User: One arginine stands out on this target: it sits mid-strand, with other positively charged side chains around it, and my starting binder crowds several residues around it. The target is a type II toxin-antitoxin system HicA family toxin from Myxococcota, possibly one domain of a longer protein. The binder is a 77-residue minibinder.
Target sequence: MKASEVVAEILRRGGRKLRQKGSHARYECACGTNKTTVPIHPGELGRGLLGAIEKDLEPCFGKRWLLGK
Starting binder sequence: MHLNMSPEEARRVDDALAILVLDIGKREPELYRIFMQAHEQAEREVRAQQGEPEEDDEEFNAAYARRALELFLERLA

Here is the predicted structure of the unmutated complex.
């Protein structure tokens, strides 16, 4: 899964970027309670990182909102 | 450059731009580099003007997004 696809999915669900610092951007869900960090890097993100991003926003977006099966 | 948009509009434009840059960044590495440099400079400028932000500092985040977009567009010209 590309970083662009991760960012697009966060935004589609009502999330937004707080700010970007260096090569990483901080995102929050629509209610602002839960936050995650996404690397701003072209190409695929690692599975472990994708899992962490999914878990961080799970309270807002639900189980398997990013990597769904 | 003048961007005539609300803070929320500037954030949405920056978000859309980030998606584009991330999607084509391997094919257009200069565009990615300019985007990243614009964001780095914007963060430095706004921190110099407003001080160290809190995580949910809306004034900082809005100024930062607007400035990053301005710098990006200036560097493309």
């Amino acid at each position: 899964m590309k970083a662009s696809e991760v960012v697009a999915e966060i935004l589609r669900r009502g999330g937004r970027k707080l700010r970007q610092k260096g090569s990483h951007a901080r995102y929050e869900c629509a209610c602002g309670t839960n936050k995650t960090t996404v690397p701003i890097h072209p190409g695929e993100l690692g599975r472990g990182l994708l899992g962490a991003i999914e878990k961080d926003l799970e309270p807002c977006f639900g189980k398997r909102w990013l990597l769904g099966k | 450059m003048h961007l005539n948009m609300s803070p929320e509009e500037a954030r949405r434009v920056d978000d859309a731009l980030a998606i584009l840059v991330l999607d084509i960044g391997k094919r257009e590495p200069e565009l990615y580099r300019i985007f990243m440099q614009a964001h780095e400079q914007a963060e430095r400028e706004v921190r110099a003007q407003q001080g160290e932000p809190e995580e949910d500092d809306e004034e900082f985040n809005a100024a930062y997004a607007r400035r990053a977009l301005e710098l990006f567009l200036e560097r493309l010209a």
What is the binder facing?

Expert: That arginine is R19 of the target. Its strand also carries R16, K17 and K21, with R26 and K35 nearby, so much of this face is positive. Beside it lies a greasier patch: V7, A8 and L11 on a helix, and I40, H41 and P42 in a loop. The binder's first helix covers the greasy patch and also reaches K2 and K17. Its second helix spans I40 to Q20, and an acidic loop and third helix meet R19. Everything here, structures and outcomes alike, is what a structure prediction model expects, not a measurement, and real binding may differ.

User: Trial 1 pairs A18Q, in the first helix near target K17, with Q37E, in the second helix and away from the target. Does A18Q + Q37E reduce binding to the target?

Expert: No, predicted binding holds, so the starting design stays the best design so far. A18 only grazes K17. Q18 hydrogen-bonds to K17 and rests against I40, while position 37 has no steady contact before or after. The new contacts look favorable, but they don't explain why nothing is gained overall.

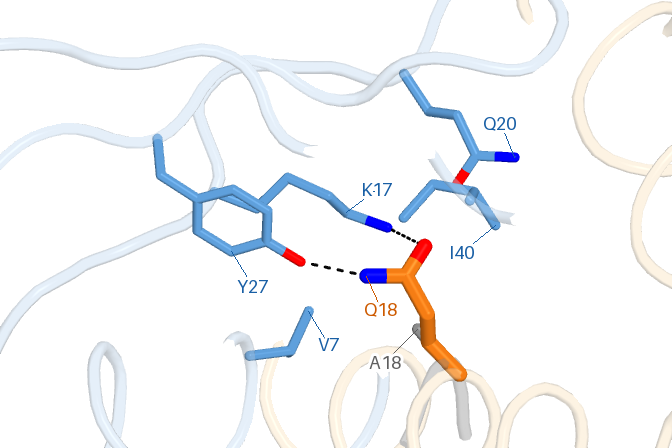
A18Q, with the old side chain in gray, the new one in orange and target residues including K17, Q20 and I40 in blue. The close-ups each come from a single predicted structure, whose polar contacts are dashed; a bond that most other predictions lack is treated as absent in the text.

User: Trial 2 has three replacements. I19L is in the first helix, against target V7, A8 and L11. F35M and R47Y are in the second, where F35 skims Q20 and I40 and R47 sits near K21, positive beside positive. For the I19L + F35M + R47Y variant, indicate the direction of any change in binding to the target.

Expert: Downward: predicted binding deteriorates, and the starting design is kept. L19 holds V7, A8 and L11 and adds S4, so the greasy contact survives. M35 still touches I40 lightly, and Y47 has no steady contact. Elsewhere, M36 leaves I40, P53 leaves R19, and E55 trades K35 for R26. Those scattered losses may contribute, but the trial can't say which replacement causes them.

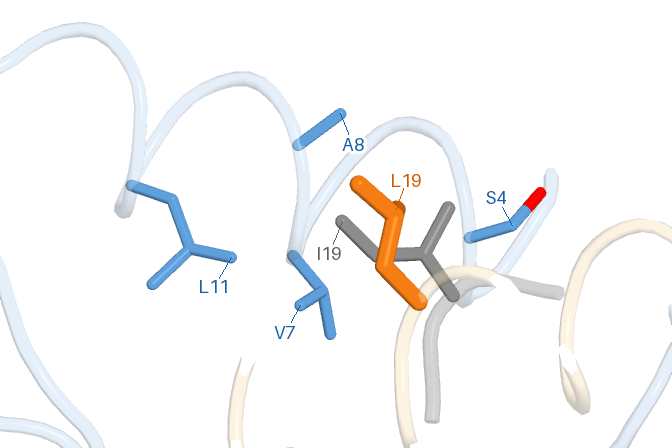
I19L beside target residues S4, V7, A8 and L11.

User: Trial 3 is K26E alone, reversing a charge in the first helix where K26 lies against target P42. If we swap in the K26E variant, does the binder hold onto the target any differently?

Expert: Not really; it is predicted to hold about as before, and the best design so far is unchanged. E26 still lies against P42 and also meets G43. Neither neighbor is charged, which may be why reversing the sign matters so little here.

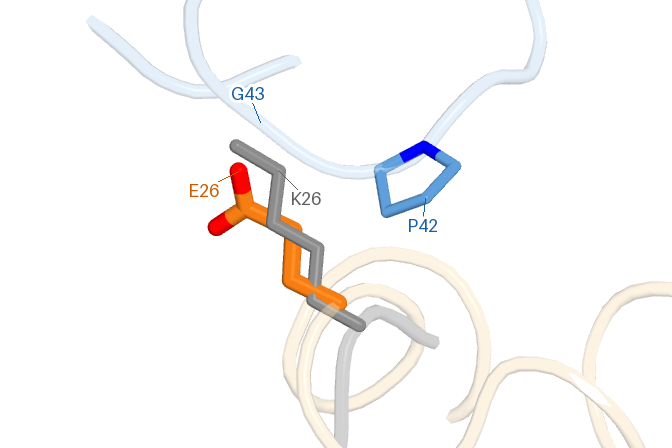
K26E beside target residues P42 and G43.

User: Trial 4 goes to the acidic loop and the third helix. E54Q and E55Q remove two negative charges, and F60L replaces an aromatic ring resting on target R19. At present the backbones of E54 and E55 hydrogen-bond to R19, and the E55 side chain forms a salt bridge with R26 and lies against K35. Is E54Q + E55Q + F60L deleterious to binding of the target?

Expert: No, it is predicted to be neutral, so the starting design remains in place. That is surprising, because all three residues lose their steady contacts. D56 also drops a salt bridge with K35, N61 a hydrogen bond to R19, and Y64 one to the backbone of Q20. The contacts don't explain how binding holds. They do warn against equating a longer contact list with a better design.

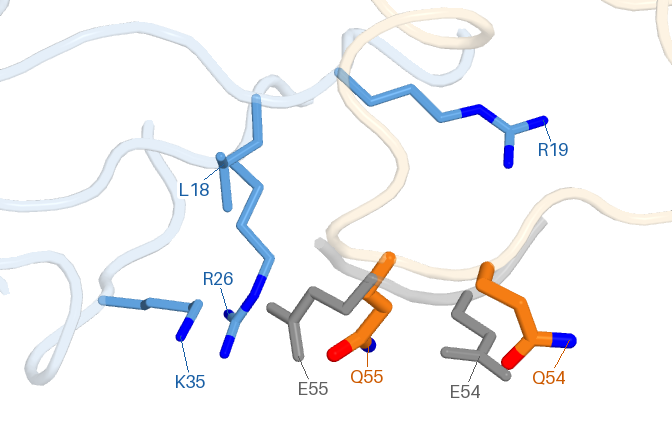
E54Q and E55Q beside target residues L18, R19, R26 and K35.

User: For trial 5, I'm planning to introduce D23Y + E43D + P53K. D23 is in the first helix and forms a salt bridge with target K2. E43, in the second helix, skims Q20 and K21. P53, in the loop, rests on R19. What happens to binding?

Expert: Binding is predicted to increase, and this variant becomes the best design so far, carrying Y23, D43 and K53 forward. The contacts don't explain it. Y23 gives up the salt bridge and only brushes S4, D43 has no steady contact, and K53 just grazes R19. E55 gains L18 but loses its backbone hydrogen bond to R19, and D56 loses its salt bridge with K35. The three arrive together, so none can be credited alone.

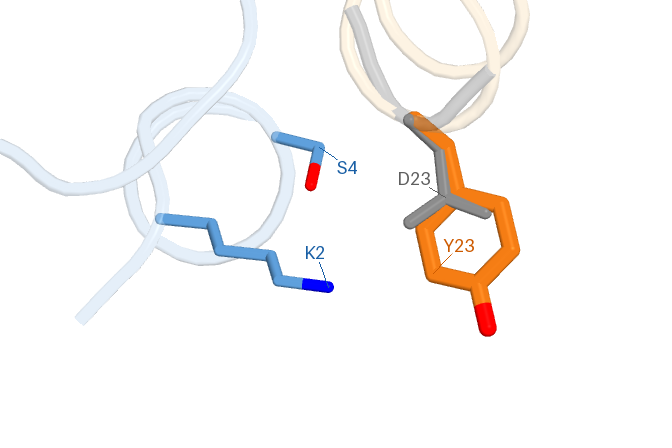
D23Y beside target residues K2 and S4.

User: Trial 6 builds on that design. E8F is in the first helix, off the target. L22T, also in that helix, replaces a leucine lying against target A3, S4, I40 and H41. E54G is in the loop, where the backbone of E54 hydrogen-bonds to R19. Does E8F + L22T + E54G reduce binding to the target?

Expert: Yes, it is predicted to reduce it, so the trial 5 design stays. T22 touches the same four residues and adds a hydrogen bond to the backbone of S4. G54 keeps its backbone hydrogen bond to R19, and F8 makes no steady contact. One plausible reason is that threonine, smaller and more polar than leucine, fills the greasy patch less well, though the other two replacements may share the blame.

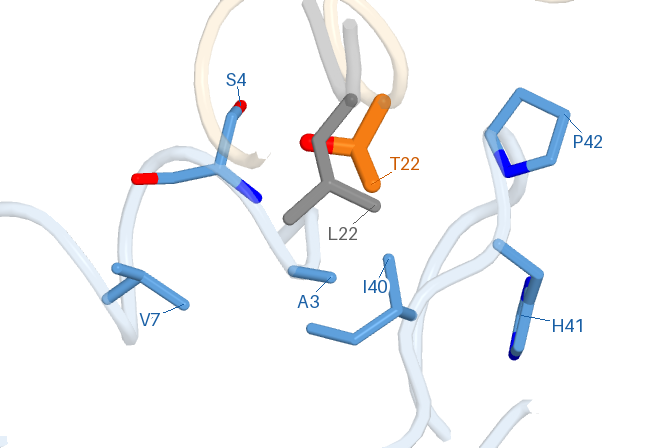
L22T beside target residues including A3, S4, I40 and H41.

User: Trial 7 returns to position 18, this time with A18Q alone and on the new background. For the A18Q variant, indicate the direction of any change in binding to the target.

Expert: No directional change is predicted, and the best design so far stands. As before, Q18 hydrogen-bonds to target K17 and rests against I40, where A18 only grazed K17. With no partner replacement to mask an effect, the added contacts still bring no predicted benefit, and the contacts themselves don't say why.

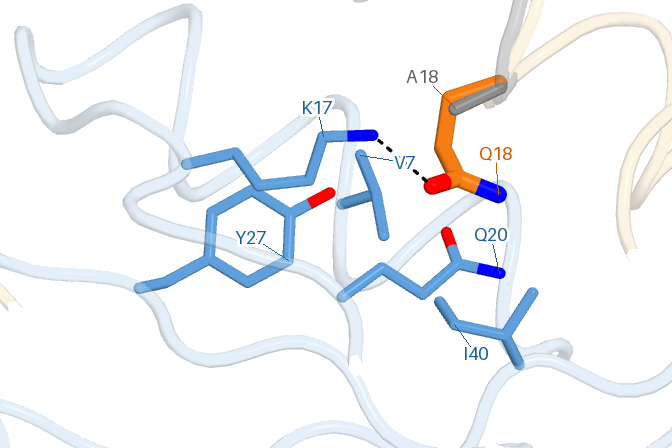
A18Q on the background with Y23, D43 and K53, beside target residues including K17, Q20 and I40.

User: Trial 8 combines H39N and R47A in the second helix with K53G in the loop. H39 lies against target Q20, R47 sits near R19 and K21 with matching positive charge, and K53 grazes R19. If we swap in the H39N + R47A + K53G variant, does the binder hold onto the target any differently?

Expert: Yes, it is predicted to lose hold, and the variant is set aside. N39 still meets Q20, G53 still grazes R19, and A47 removes a positive charge from a positive neighborhood. E52 even gains a salt bridge with R19, while Y64 loses its hydrogen bond to the backbone of Q20. Glycine may leave the loop too flexible, but that is only a possibility, since the three aren't separated.

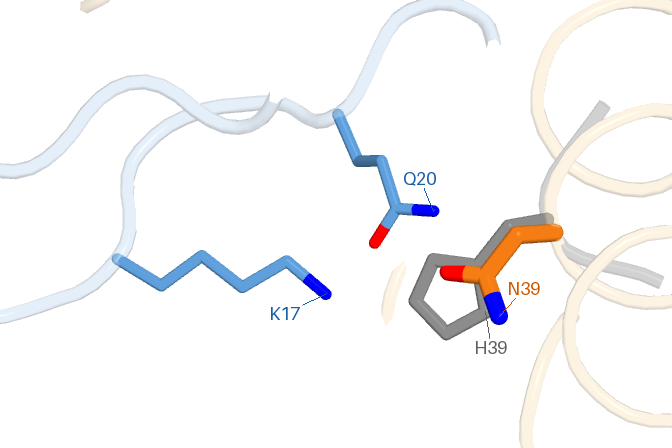
H39N beside target residues K17 and Q20.

User: Trial 9 is a single replacement, Y23E. Y23 is in the first helix and only brushes target S4. Is Y23E deleterious to binding of the target?

Expert: No; it is predicted to be advantageous, and E23 joins the best design so far. E23 forms a salt bridge with K2, hydrogen-bonds to S4 and rests against it. Farther off, E55 meets R26, and D56 regains its salt bridge with K35. Because this replacement is alone, the gain belongs to it. The likely reason is charge: a negative side chain suits the lysine at K2 better than a neutral tyrosine does.

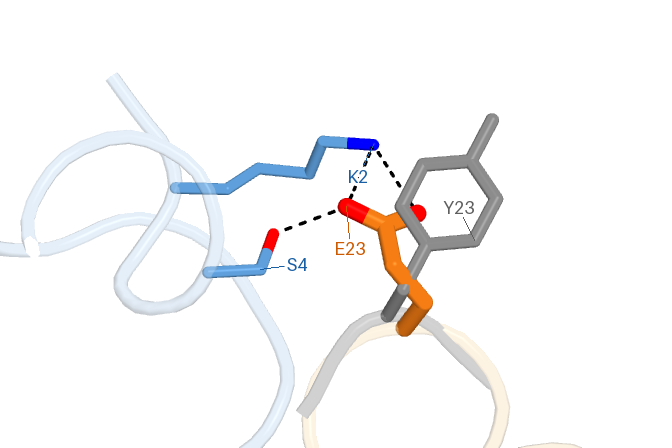
Y23E beside target residues K2 and S4.

User: For trial 10, I'm planning to introduce K53Y, again alone, in the loop where K53 grazes target R19. What happens to binding?

Expert: Binding is predicted to decrease, so K53 stays. Locally Y53 looks better, with a hydrogen bond to R19 and close contact against it, and R11 gains a hydrogen bond to the backbone of K17. But E54 loses its backbone hydrogen bond to R19, and D56 loses both its salt bridge and its packing with K35. A plausible reading is that the bulky ring disturbs the neighboring acidic residues, costing more than it brings.

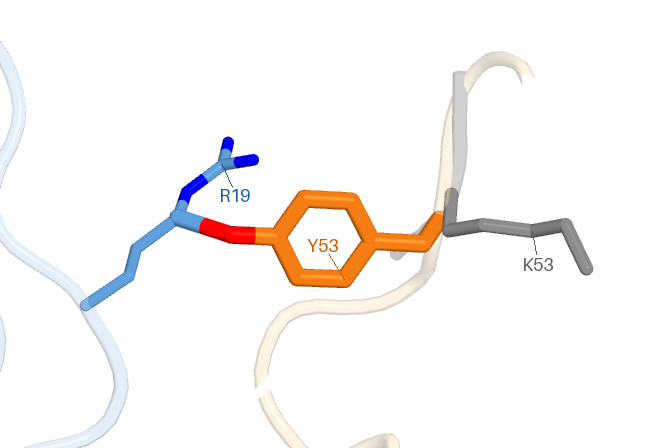
K53Y beside target residue R19.

User: Trial 11 reshapes greasy side chains. V21M and L22F are in the first helix, where V21 skims target P42 and L22 covers A3, S4, I40 and H41. M36L is in the second, against S23 and I40. Does V21M + L22F + M36L reduce binding to the target?

Expert: Yes, it is predicted to reduce it by a large margin, and all three are dropped. The model can't settle on a placement for this binder, so there are no new contacts to compare. Phenylalanine is bulkier than leucine and may not fit at position 22, but the other two could equally be involved.

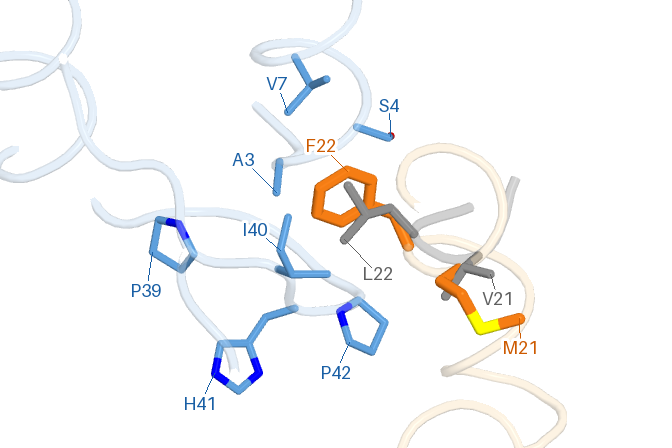
V21M and L22F beside target residues including A3, S4, I40, H41 and P42.

User: Trial 12 puts F35W and R47A into the second helix. F35 lightly touches target K17 and Q20, and in the current best design R47 has no steady contact. For the F35W + R47A variant, indicate the direction of any change in binding to the target.

Expert: Upward: binding is predicted to improve, and W35 and A47 are carried forward. W35 reaches a little farther, touching I40 as well as K17 and Q20, while A47 contacts nothing steadily. In the first helix, R11 and D15 both gain hydrogen bonds to the backbone of K17, though E23 no longer rests against S4. The larger aromatic surface of tryptophan may help, but R47A comes with it, so the gain is shared.

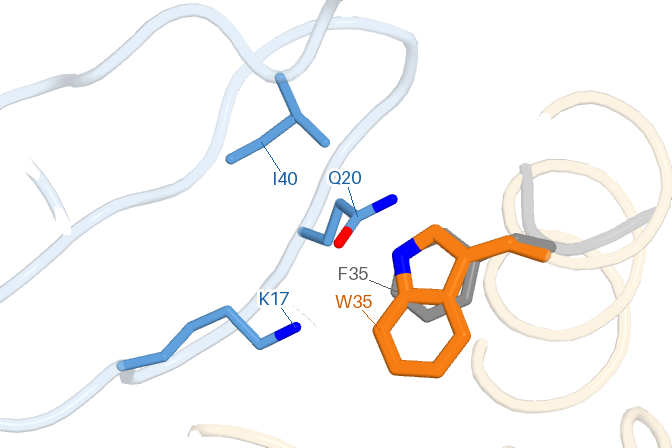
F35W beside target residues K17, Q20 and I40.

User: Trial 13 has three replacements along the first helix. D15I takes an acid that lies against target L11 and R16 and hydrogen-bonds to the backbone of K17. L22T is at the greasy patch, and E23R is where E23 pairs with K2. If we swap in the D15I + L22T + E23R variant, does the binder hold onto the target any differently?

Expert: Yes, it is predicted to lose hold badly, and the trial 12 design is retained. Again the model finds no placement it trusts, so the new contacts can't be read. E23R would set a positive charge where the acid had paired with K2, a likely source of repulsion. How much each replacement contributes is unresolved.

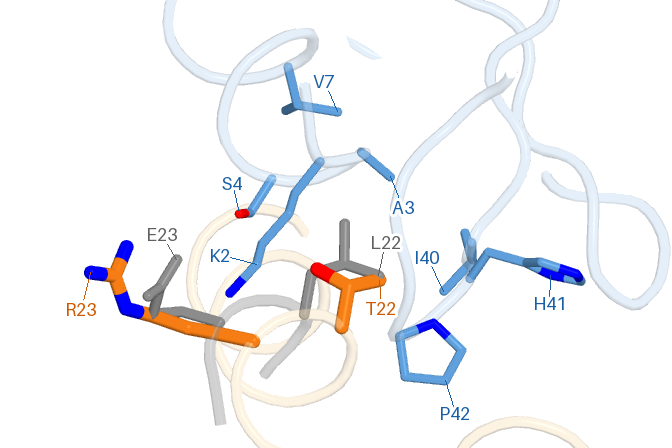
L22T and E23R beside target residues including K2, A3, S4, I40 and H41.

User: Trial 14 brings back K26E, in the first helix against target P42, and adds H39Q and Q50M in the second. H39 lies against Q20, and Q50 touches nothing steadily. Is K26E + H39Q + Q50M deleterious to binding of the target?

Expert: No; it is predicted to be advantageous, and E26, Q39 and M50 enter the best design so far. E26 meets P42 and G43, Q39 hydrogen-bonds to K17, and M50 stays clear of the target. L22 now reaches P42, W35 rests on I40, and M36 meets G22. In exchange, R11 and D15 lose their hydrogen bonds to the backbone of K17. Fuller contact around the loop may help. K26E alone was neutral on the starting design, so the gain can't simply be assigned to it.

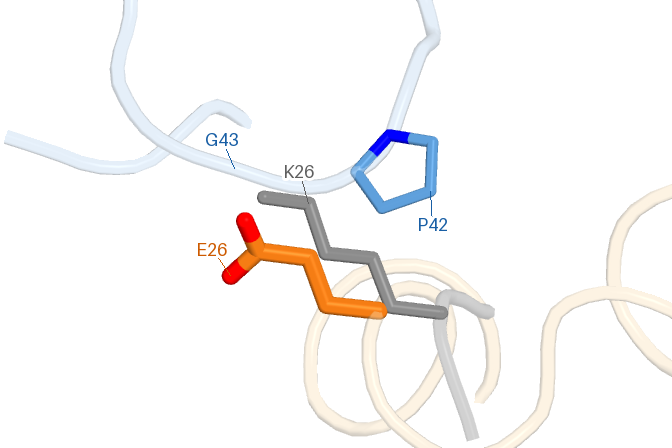
K26E on the background with W35 and A47, beside target residues P42 and G43.

User: For trial 15, I'm planning to introduce G25W + Y32F. G25 is in the first helix and just touches target P42. Y32, in the second, hydrogen-bonds to the backbone of I40 and lies against H41 and P42. What happens to binding?

Expert: Binding is predicted to decrease sharply, so G25 and Y32 remain. W25 lies against P42, but E26 loses P42 and G43, and L22 loses P42. F32 keeps P42 and meets I40, yet without its hydroxyl it can't make the hydrogen bond to the I40 backbone. Crowding by tryptophan and the lost hydrogen bond are both plausible causes, and the pair can't be separated.

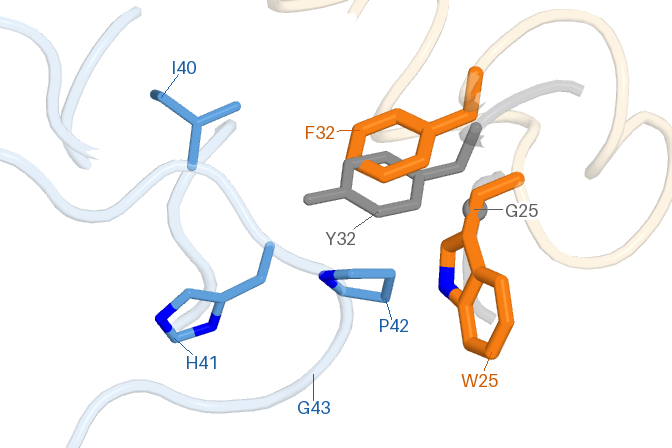
G25W and Y32F beside target residues I40, H41, P42 and G43.

User: Trial 16 replaces two acids with aromatics: E40F in the second helix, where E40 lies against target G22, and D56Y in the loop, where D56 lies against L18. Does E40F + D56Y reduce binding to the target?

Expert: Yes, it is predicted to reduce it, and both acids are kept. F40 still meets G22, and Y56 touches R16 as well as L18. The losses are at E55, which gives up L18 and its backbone hydrogen bond to R19. A bulky ring at position 56 may disturb the loop beside it, though E40F could also contribute.

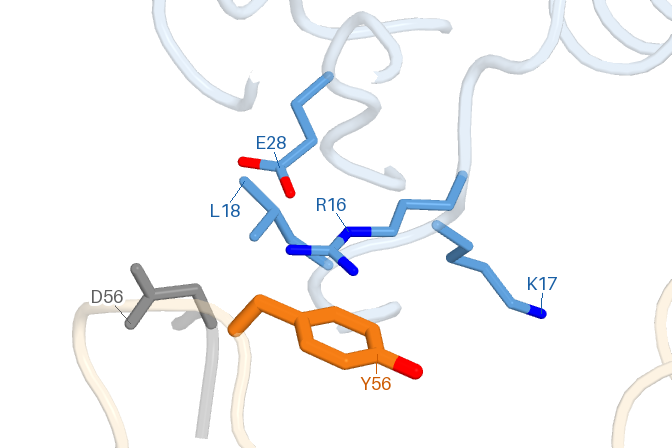
D56Y beside target residues including R16, K17 and L18.

User: Trial 17 changes three charges near the basic strand. R11F, in the first helix, removes a positive charge near target R16. E52D shortens a loop acid that forms a salt bridge with R19. F60R, in the third helix, replaces a ring resting on R19. For the R11F + E52D + F60R variant, indicate the direction of any change in binding to the target.

Expert: No directional change is predicted, so the trial 14 design stays ahead. F11 has no steady contact, and D52 loses the salt bridge. R60 still lies against R19, although both are positive. Relief at R16 may offset new repulsion at R19, but the contacts don't prove that balance.

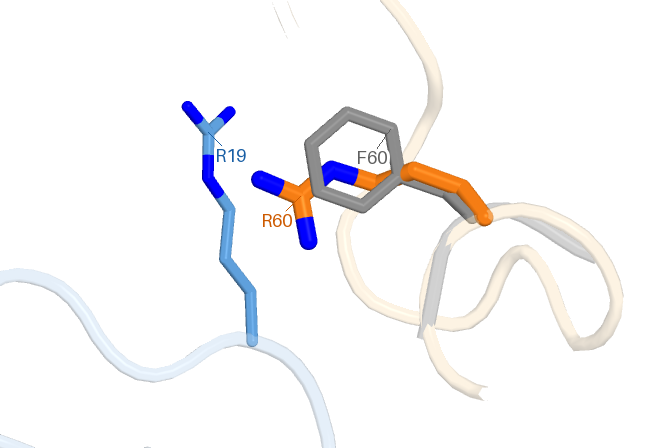
F60R beside target residue R19.

User: Trial 18 tries A18Q alone once more, now that A18 has no steady target contact. If we swap in the A18Q variant, does the binder hold onto the target any differently?

Expert: Not really; predicted binding is the same as before, and A18 stays. Q18 now hydrogen-bonds to target Q20 and Y27 and rests against I40, and E58 gains a salt bridge with R16. Meanwhile L22 leaves P42, W35 leaves I40, and M36 leaves G22. The gains and losses may simply cancel.

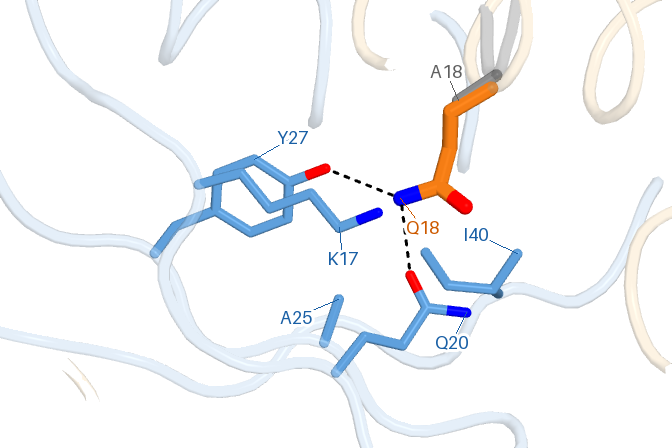
A18Q on the background with W35, E26 and Q39, beside target residues including Q20, Y27 and I40.

User: Trial 19 joins Q49E, in the second helix and away from the target, with D56T, in the loop against target L18. Is Q49E + D56T deleterious to binding of the target?

Expert: No, it is predicted to be neutral, and the best design so far is unchanged. E49 makes no steady contact, T56 still lies against L18, and E58 gains a salt bridge with R16. Threonine is small enough to keep the L18 contact without much bulk, which may be why losing the acid costs nothing visible here.

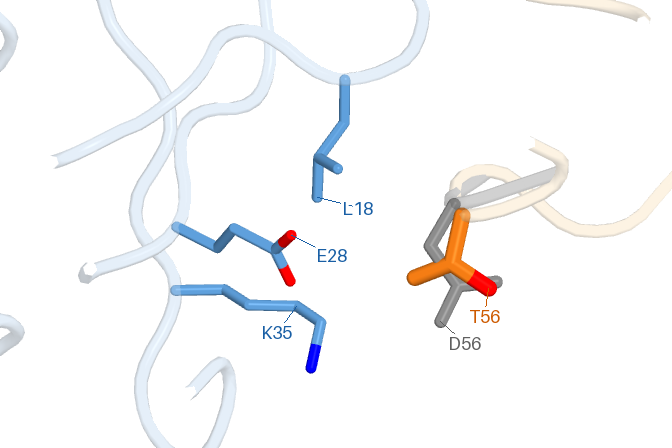
D56T beside target residues L18, E28 and K35.

User: So which design comes out on top, and what does this target want from a binder?

Expert: The overall best is the trial 14 design, predicted to bind far better than the starting one. It differs by D23E, K26E, F35W, H39Q, E43D, R47A, Q50M and P53K.
Final binder sequence: MHLNMSPEEARRVDDALAILVLEIGEREPELYRIWMQAQEQADREVAAQMGEKEEDDEEFNAAYARRALELFLERLA

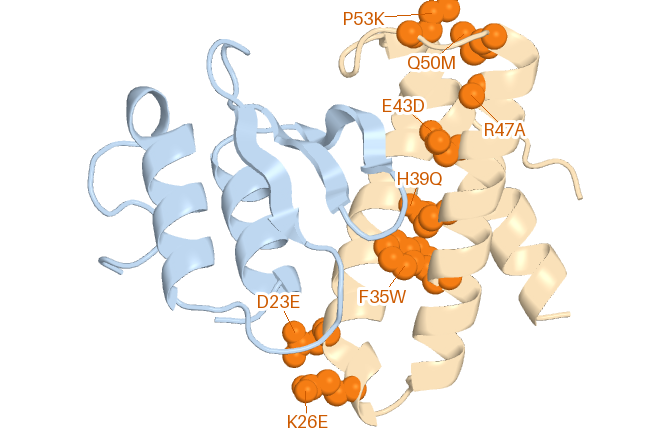
The whole final complex, with the target in pale blue, the binder in pale orange and the side chains that differ from the start as orange spheres.

User: And the lessons, position by position?

Expert: The predictions favor a greasy first helix with acids at its edges. I19 covers target V7 and A8, and L22 covers A3, S4, I40, H41 and P42. Leucine is the safe choice at 22, since every variant with threonine or phenylalanine there fares worse, though always in company. At 23, glutamate is the clearest lesson: it pairs with K2 and beats tyrosine on its own. Arginine there belongs to a failed combination. Position 26 accepts either charge on the starting design, and glutamate is part of the final one.

In the second helix, the predictions favor keeping Y32, whose side chain hydrogen-bonds to the I40 backbone, and M36 against G22, S23 and I40. W35 and Q39 arrive in improving combinations, so their own shares are unknown.

Facing R19, R26 and L18, the predictions favor a slim, largely acidic loop. E52 and E55 form salt bridges there, yet variants that lose those contacts can hold level, so no single acid is proven essential. Bulk is the greater worry: tyrosine at 53 is harmful alone, and tyrosine at 56 appears in a weaker pair, while threonine at 56 is tolerated. Position 60 is forgiving in the combinations tried.

What to avoid, then, is a positive charge facing K2, large aromatics in the loop, and crowding near P42. Adding contacts for their own sake earns little: A18Q does so three times without any predicted gain.